The target is bacterial translation initiation factor IF-3.

Target sequence: MEIAPNADPPVCKVMDYRKYRYEQDRKAKAARKKQIRVEVKEMKFRPKIDVGDYTTKKNHVMRFLKRGARVKITIMFRGREMAHPEQGRMVLDRLAEDLAPYATVEQQPKMEGRNMHMLVAPIKGAFSEKGPKGDTESEKES

Starting antibody Fv, with heavy (HC) and light (LC) chains each numbered sequentially: VH: QVQLVQSGAEMKKPGASVKVSCKASGYTFTKYYIHWVRQAPGQGLEWMGWIIPKNGHTNYAQKFQDWVTMTRDTSINTAYMELRLRSDDTAVYYCARQPIGKFSQGFDDWGQGTLVTVSS VL: DIQMTQSPSFLSASVGDRVTITCRASQGISNYLAWYQQKPGKAPKLLIYAANKLQRGVPSRFGGSGSGTEFTLTISSLQPEDFATYYCQQLESLPLTFGPGTKVEIK

The two are predicted to dock like this:
């Protein structure tokens, strides 16, 4: 409801300003704690993965995303595979495309030692049966 | 020189459908979502949904779920939005792109808009 | 759905002024916030993404800040071409939603 400029101000709302600030700070802290508790799952791939194994691991990644987890995708290189990092990058690029309806890439592929990592997070509302309502894990109505 | 070029203005009656096209050039069409956003005269922006051109996967805002169909033809780098019109659907309809996998990035290129006027 | 609000709705300013526009989300959206500029008869133009990152080709007088639920767009020295309507957009949760806009007019 919009109050006209010449209407009575909502004085009682203003008088509770300290309580309002406290409740907002408490909600912000709770949200940070919840975000800190969000687990990061890991799924490991090889740079030369076959289509069957790829599909199986992609389905695991999907299940983690559906539950709200971030997923660290790790390409593990062995021996001579280190000479061909592009093969691991191709797996990650394909996975990012396959996951595009459901996930965003929070950390781009990066080589660290013998591993290449990518971090994906779920797109909230992408798993809803009722379409793209932003009604997260809560069951309440808007 | 990324471009999204939309089809021309349309005048329709309630109950008719409109199909607005959005032809992409200057970039790899399958590496970006295509979003559709509308703006009623004098009003703000309203997100309608997106399509992933590579596989046709769509996501619609619930308000439009039974009314809109988004499609694409990757052979001509063109996305389409078809809407069954009601009297309050007069608006400018925009297509816009967003990089796949980078959902925190905004819509970095937009079509010029297509005015759809619905009058009885 | 995440509701976005903006303040002020209208702002009258002179060339050279520092302008600040505020955007508020009804729930936390981390840094998944973009800012757009729209001139009459034109499509929106992306200015800022990820709350504080300047889009390529956007003048450095534009800056963004904030995280969580409160965000600002700042124009450090308003230019004649900056008179427009500015929208924020959250990209954290579907459906994607825009703020109602802030019109910046010549004083």
């Amino acid at each position: 409801m919009e109050i006209a400029p010449n209407a009575d101000p909502p004085v009682c709302k203003v008088m509770d300003y300290r309580k309002y600030r406290y409740e907002q700070d408490r909600k912000a802290k709770a949200a940070r704690k919840k975000q800190i508790r969000v687990e990061v799952k890991e799924m490991k791939f090889r740079p030369k993965i076959d289509v069957g194994d790829y599909t199986t691991k992609k389905n695991h990644v999907m299940r983690f995303l559906k539950r709200g987890a971030r997923v660290k995708i790790t390409i593990m290189f062995r021996g001579r595979e280190m000479a061909h990092p592009e093969q691991g990058r191709m797996v990650l690029d394909r996975l990012a495309e396959d996951l595009a309806p459901y996930a965003t890439v929070e950390q781009q592929p990066k080589m660290e030692g013998r591993n290449m990592h990518m971090l994906v997070a779920p797109i909230k509302g992408a798993f809803s049966e009722k379409g793209p309502k932003g009604d997260t894990e809560s069951e309440k109505e808007s | 020189q990324v471009q999204l070029v939309q089809s021309g203005a349309e005048m329709k009656k309630p109950g008719a459908s409109v199909k607005v096209s959005c032809k992409a050039s200057g970039y790899t069409f399958t590496k970006y979502y295509i979003h559709w956003v509308r703006q009623a005269p004098g009003q703000g922006l309203e997100w309608m949904g997106w399509i992933i051109p590579k596989n046709g996967h769509t996501n619609y805002a619930q308000k439009f779920q039974d009314w809109v169909t988004m499609t694409r033809d990757t052979s001509i780098n063109t996305a389409y939005m078809e809407l069954r019109l009601r009297s309050d659907d007069t608006a400018v309809y925009y297509c816009a792109r967003q990089p796949i996998g980078k959902f925190s990035q905004g819509f970095d290129d937009w079509g010029q808009g297509t005015l759809v006027t619905v009058s009885s | 759905d995440i509701q976005m609000t903006q303040s002020p709705s209208f702002l009258s300013a002179s060339v050279g002024d520092r302008v600040t526009i505020t955007c508020r989300a009804s729930q936390g959206i981390s840094n998944y916030l973009a800012w757009y500029q729209q001139k009459p008869g034109k499509a929106p133009k992306l200015l800022i993404y990820a709350a504080n990152k300047l889009q390529r080709g956007v003048p450095s007088r534009f800056g963004g800040s904030g995280s969580g639920t409160e965000f600002t767009l700042t124009i450090s020295s308003l230019q004649p071409e900056d008179f427009a309507t500015y929208y924020c957009q959250q990209l954290e949760s579907l459906p994607l939603t825009f703020g109602p806009g802030t019109k910046v007019e010549i004083k």

All structures and binding outcomes here are computed predictions, and none has been measured.

## Round 1: HC 103

Q: Is the HC F103L variant predicted to strengthen or weaken binding?

A: To weaken it greatly. In CDR-H3, Phe103 rests against target Thr104 and Ile123, and its backbone hydrogen-bonds to Thr104. Leucine is also hydrophobic, but the variant cannot be placed reliably, so contacts offer no explanation. The starting design remains the template.

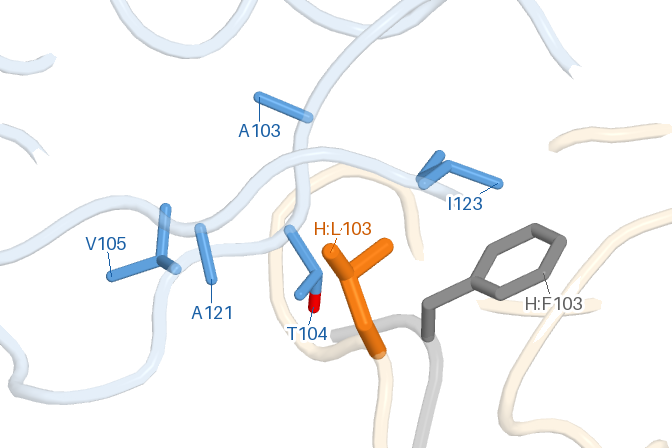
HC F103L overlaid on the template's pose near target Thr104 and Ile123, with the old side chain gray, the new one orange and target residues blue. Here and below, any dashes link polar atoms that lie close in one sampled model; the text counts only contacts that most of the models share.

## Round 2: HC 103 and LC 92

Q: Assume HC F103L + LC E92D were introduced. Is binding predicted to drop?

A: Yes, sharply. Besides replacing Phe103, this shortens Glu92 in CDR-L3, which lies against target Lys124 and forms a salt bridge with it. No dependable pose emerges, so the shorter acid does not rescue the leucine. Neither is kept.

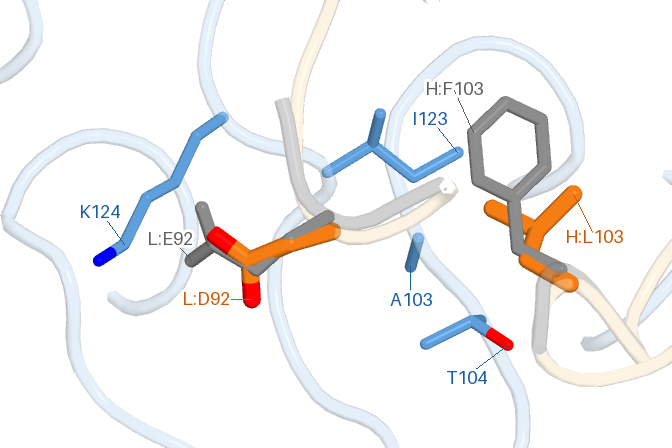
HC F103L + LC E92D overlaid on the template's pose, with target Thr104, Ile123 and Lys124.

## Round 3: LC 92

Q: How does LC E92D alone look for binding?

A: Poor; predicted binding deteriorates badly, and the pose is uncertain. Aspartate keeps the charge but is one methylene shorter, so reaching target Lys124 may require glutamate's length. Glu92 stays.

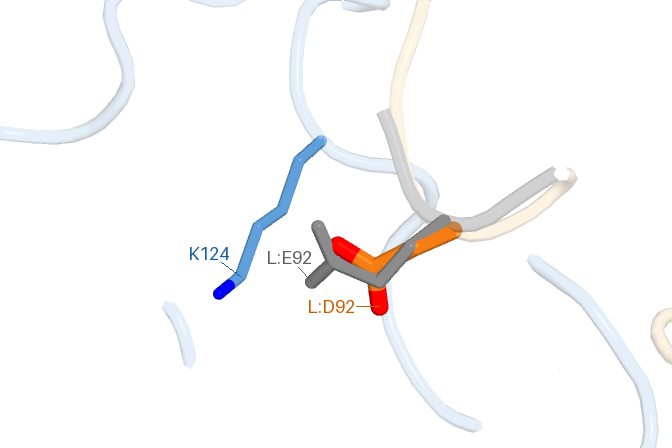
LC E92D overlaid on the template's pose beside target Lys124.

## Round 4: HC 101 and LC 92

Q: Is HC G101L + LC E92W worth pursuing?

A: No, it is predicted to bind far worse. The backbone of Gly101 in CDR-H3 hydrogen-bonds to target Thr104 and Val105, a close approach that a side chain could obstruct. Tryptophan also removes the charge that pairs with target Lys124. Without a reliable pose, either could be responsible, and both are discarded.

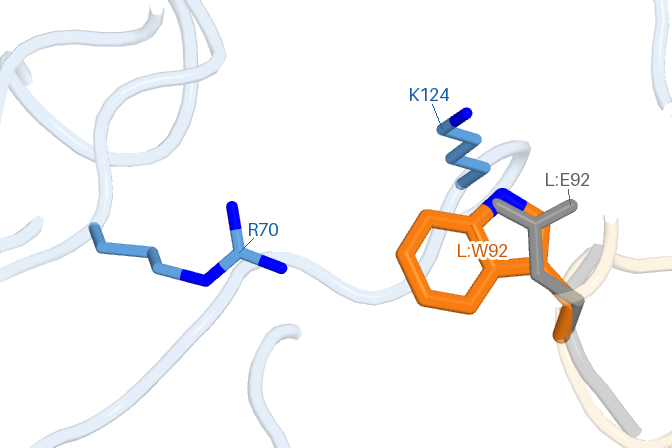
LC E92W overlaid on the template's pose, with target Arg70 and Lys124.

## Round 5: HC 104

Q: Is HC S104R predicted to strengthen or weaken binding?

A: To weaken it substantially. Ser104 in CDR-H3 only grazes target Thr104, yet the arginine variant has no convincing pose. The larger side chain may disturb the loop, though contacts cannot confirm this. Serine stays.

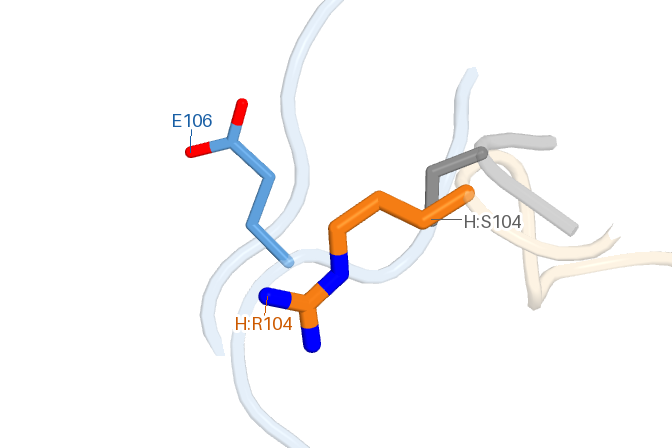
HC S104R overlaid on the template's pose near target Glu106.

## Round 6: LC 94 and 95

Q: Assume LC L94V + P95L were introduced. Is binding predicted to drop?

A: Yes, steeply, with no trustworthy pose. Leu94 nestles against the target loop at Ile123, Gly125 and Ala126 and shares a backbone hydrogen bond with Lys124. Pro95 makes no lasting contact but may brace CDR-L3. Valine's shorter reach or the missing proline could matter; neither replacement is kept.

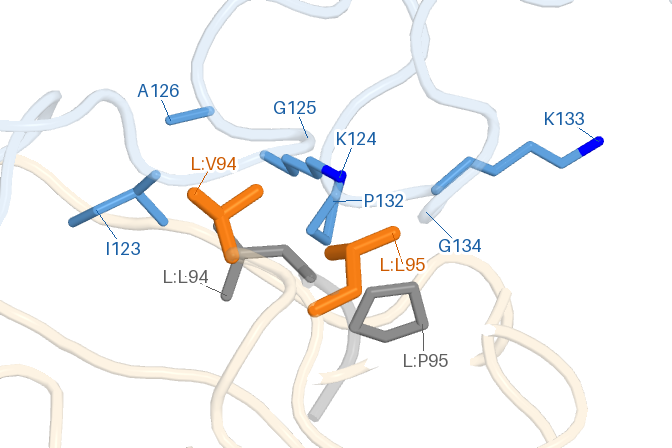
LC L94V + P95L overlaid on the template's pose, with target Ile123 through Ala126.

## Round 7: HC 33 and LC 94

Q: How does HC Y33R + LC L94E look for binding?

A: Poor; predicted binding falls a long way. Tyr33 in CDR-H1 covers target Ala100 and hydrogen-bonds to its backbone, while Leu94 meets a largely nonpolar patch. Charges plausibly suit neither site, but the pose is unresolved and the effects cannot be separated. The template stands.

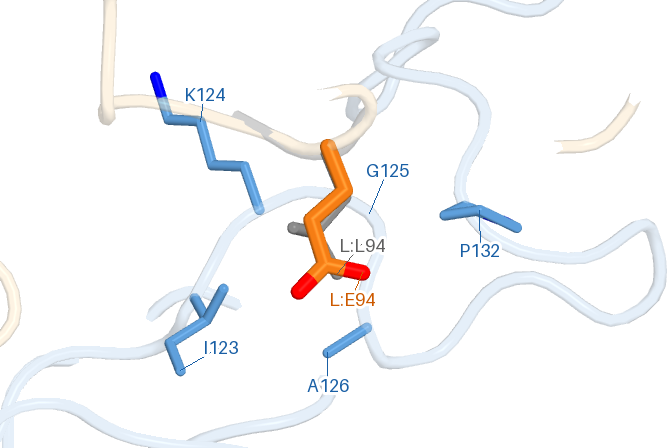
LC L94E overlaid on the template's pose, with target Ile123 through Ala126.

## Round 8: HC 100 and 102

Q: Is HC I100L + K102Y worth pursuing?

A: Yes, it is predicted to bind far better. In CDR-H3, Ile100 touches only target Ala100, whereas leucine also reaches Glu97 in the same helix. Lys102 merely brushes target Thr104 and Gln108, whereas tyrosine lays its broad ring against Val105 and Gln108. The pose shifts, and HC Lys54 gains a salt bridge with target Asp98. Fuller packing probably helps, though neither replacement can take sole credit. This variant becomes the template.

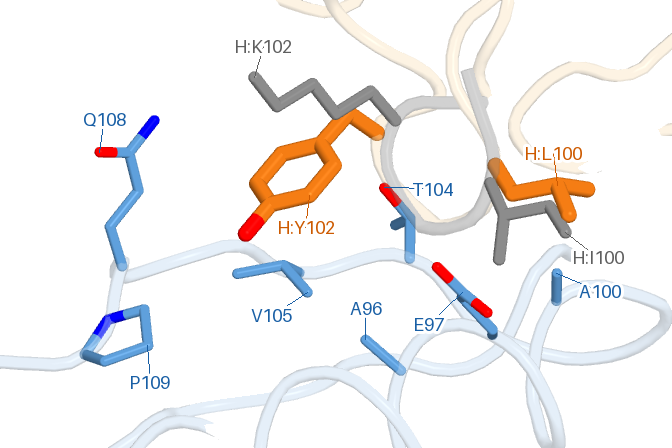
HC I100L + K102Y, with target Glu97, Ala100, Val105 and Gln108.

## Round 9: HC 104

Q: Is HC S104T predicted to strengthen or weaken binding?

A: To weaken it greatly. Threonine adds just a methyl group to a serine that scarcely meets the target, yet no reliable pose results. Together with the arginine result, this suggests the loop has little room here. Ser104 stays.

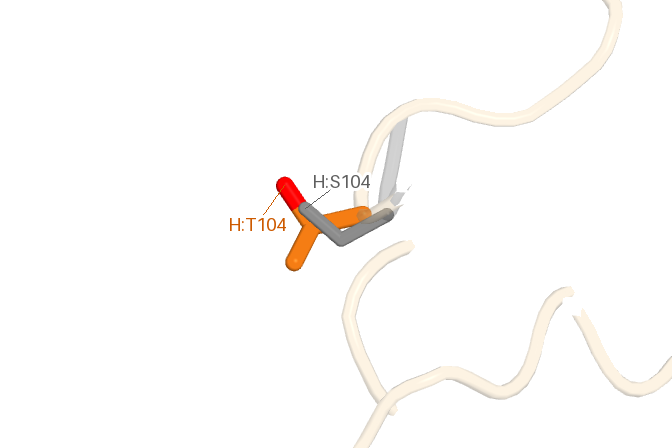
HC S104T overlaid on the template's pose.

## Round 10: LC 92 and 93

Q: Assume LC E92I + S93A were introduced. Is binding predicted to drop?

A: Yes, heavily. Glu92's salt bridge and Ser93's faint contact with target Lys124 disappear as the antibody adopts a different pose. Ile92 now touches target Gln108 and Lys110, with a backbone hydrogen bond to Gln108, and Ala93 meets Gln107. These contacts apparently cannot make up for the original arrangement, so the template is unchanged.

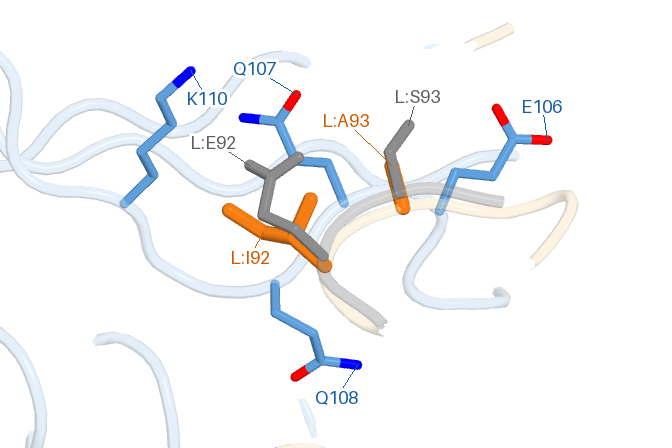
LC E92I + S93A, with the template overlaid on the new pose near target Gln107, Gln108 and Lys110.

## Round 11: HC 100

Q: How does HC L100S look for binding?

A: Poor; predicted binding is much weaker, and the pose is uncertain. Small, polar serine probably cannot cover target Glu97 and Ala100 as leucine does. Leu100 stays.

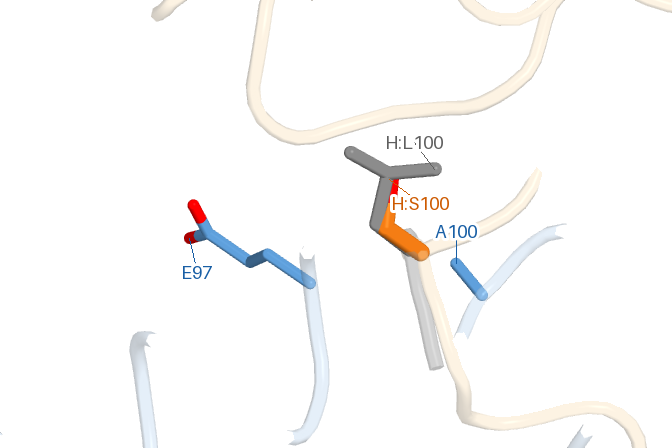
HC L100S overlaid on the template's pose, with target Glu97 and Ala100.

## Round 12: HC 102 and LC 94

Q: Is HC Y102M + LC L94F worth pursuing?

A: No, it is expected to bind far worse. Methionine keeps tyrosine's contact with target Gln108 but loses Val105. Phe94 retains target Ile123, Ala126 and the backbone bond to Lys124, but loses Gly125. The pose shifts, and HC Lys54 no longer pairs with target Asp98. Both side chains are hydrophobic, so shape is the likelier problem. Neither is kept.

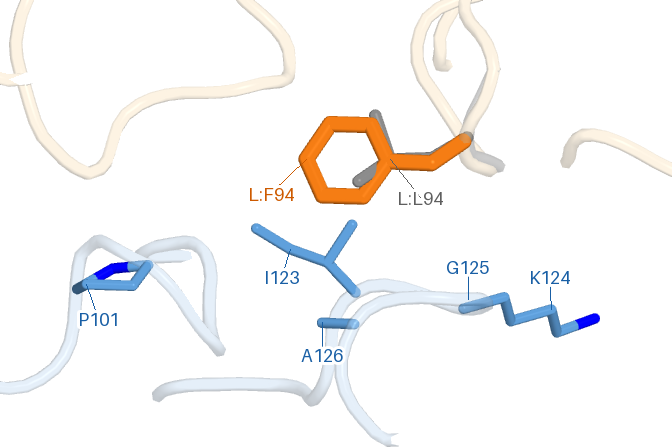
LC L94F, with the template overlaid on the new pose near target Ile123 through Ala126.

## Round 13: LC 32 and 94

Q: Is LC Y32I + L94I predicted to strengthen or weaken binding?

A: To weaken it markedly. Tyr32 in CDR-L1 leans on target Thr104 and hydrogen-bonds to Glu106; isoleucine, shorter and without a hydroxyl, makes no lasting contact. Ile94 preserves leucine's contacts despite a shifted pose. Losing the tyrosine is thus the likelier cause, though it is not tested alone. The template stands.

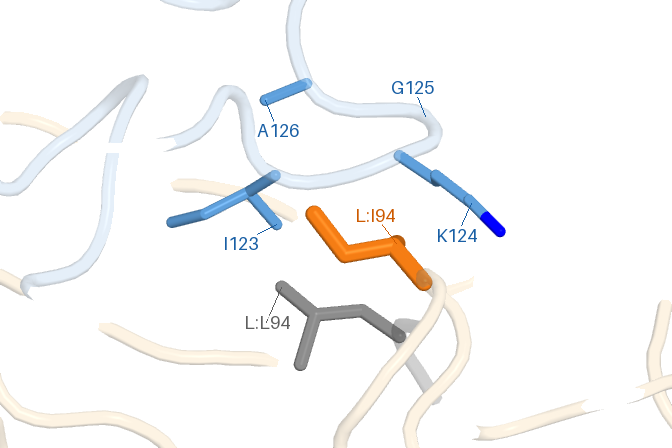
LC L94I, with target Ile123 through Ala126.

## Round 14: HC 103

Q: Assume HC F103L were introduced into the current template. Is binding predicted to drop?

A: No, it is predicted to rise. Like phenylalanine, leucine sits against target Thr104 and Ile123 and keeps the backbone hydrogen bond to Thr104, while the pose shifts. These contacts do not explain the gain. The only sequence difference from round 1 is HC I100L + K102Y, which may seat the loop so that leucine fits. The replacement is kept.

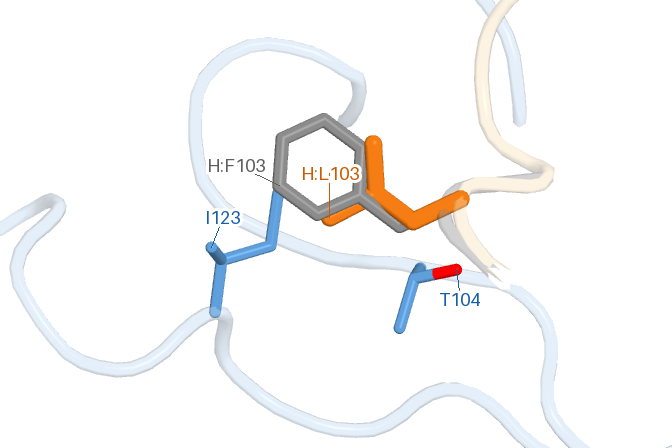
HC F103L, with target Thr104 and Ile123.

## What this target wants

The best design carries HC I100L + K102Y + F103L. It is predicted to bind far better than the starting antibody, with a confidently modelled interface.

Final sequence: VH: QVQLVQSGAEMKKPGASVKVSCKASGYTFTKYYIHWVRQAPGQGLEWMGWIIPKNGHTNYAQKFQDWVTMTRDTSINTAYMELRLRSDDTAVYYCARQPLGYLSQGFDDWGQGTLVTVSS VL: DIQMTQSPSFLSASVGDRVTITCRASQGISNYLAWYQQKPGKAPKLLIYAANKLQRGVPSRFGGSGSGTEFTLTISSLQPEDFATYYCQQLESLPLTFGPGTKVEIK

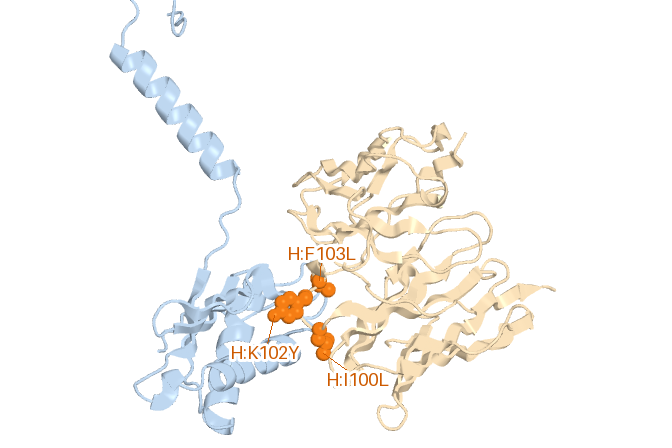
The final complex, with the target pale blue, the binder pale orange and side chains that differ from the start as orange spheres.

The predictions favor a closely fitted CDR-H3. HC Leu100 covers the target helix, Gly101 bonds to the target strand through its backbone, and Tyr102 spreads over target Val105 and Gln108. Leucine is favored at HC 103 only alongside Leu100 and Tyr102, and HC 104 is best left as serine.

Around this loop, HC Tyr33, Trp50, Ile52 and His57 enclose target Ala100 and Pro101. HC Lys31 and Lys54 supply positive charge to target Glu97, and Lys54 also to Asp98. Of these binder positions, only 33 is varied, so the others' roles rest on modelled contacts alone.

On the light chain, the predictions favor Tyr32 for its hydrogen bond to target Glu106, Glu92 for its charge and reach toward Lys124, and Leu94 against the loop from Ile123 to Ala126.

They argue against shortening the acid at LC 92, enlarging HC 104 or placing a small polar residue at HC 100. Evidence from paired replacements also cautions against bulk at HC 101, charge at HC 33 or LC 94, and losing the tyrosines at HC 102 and LC 32.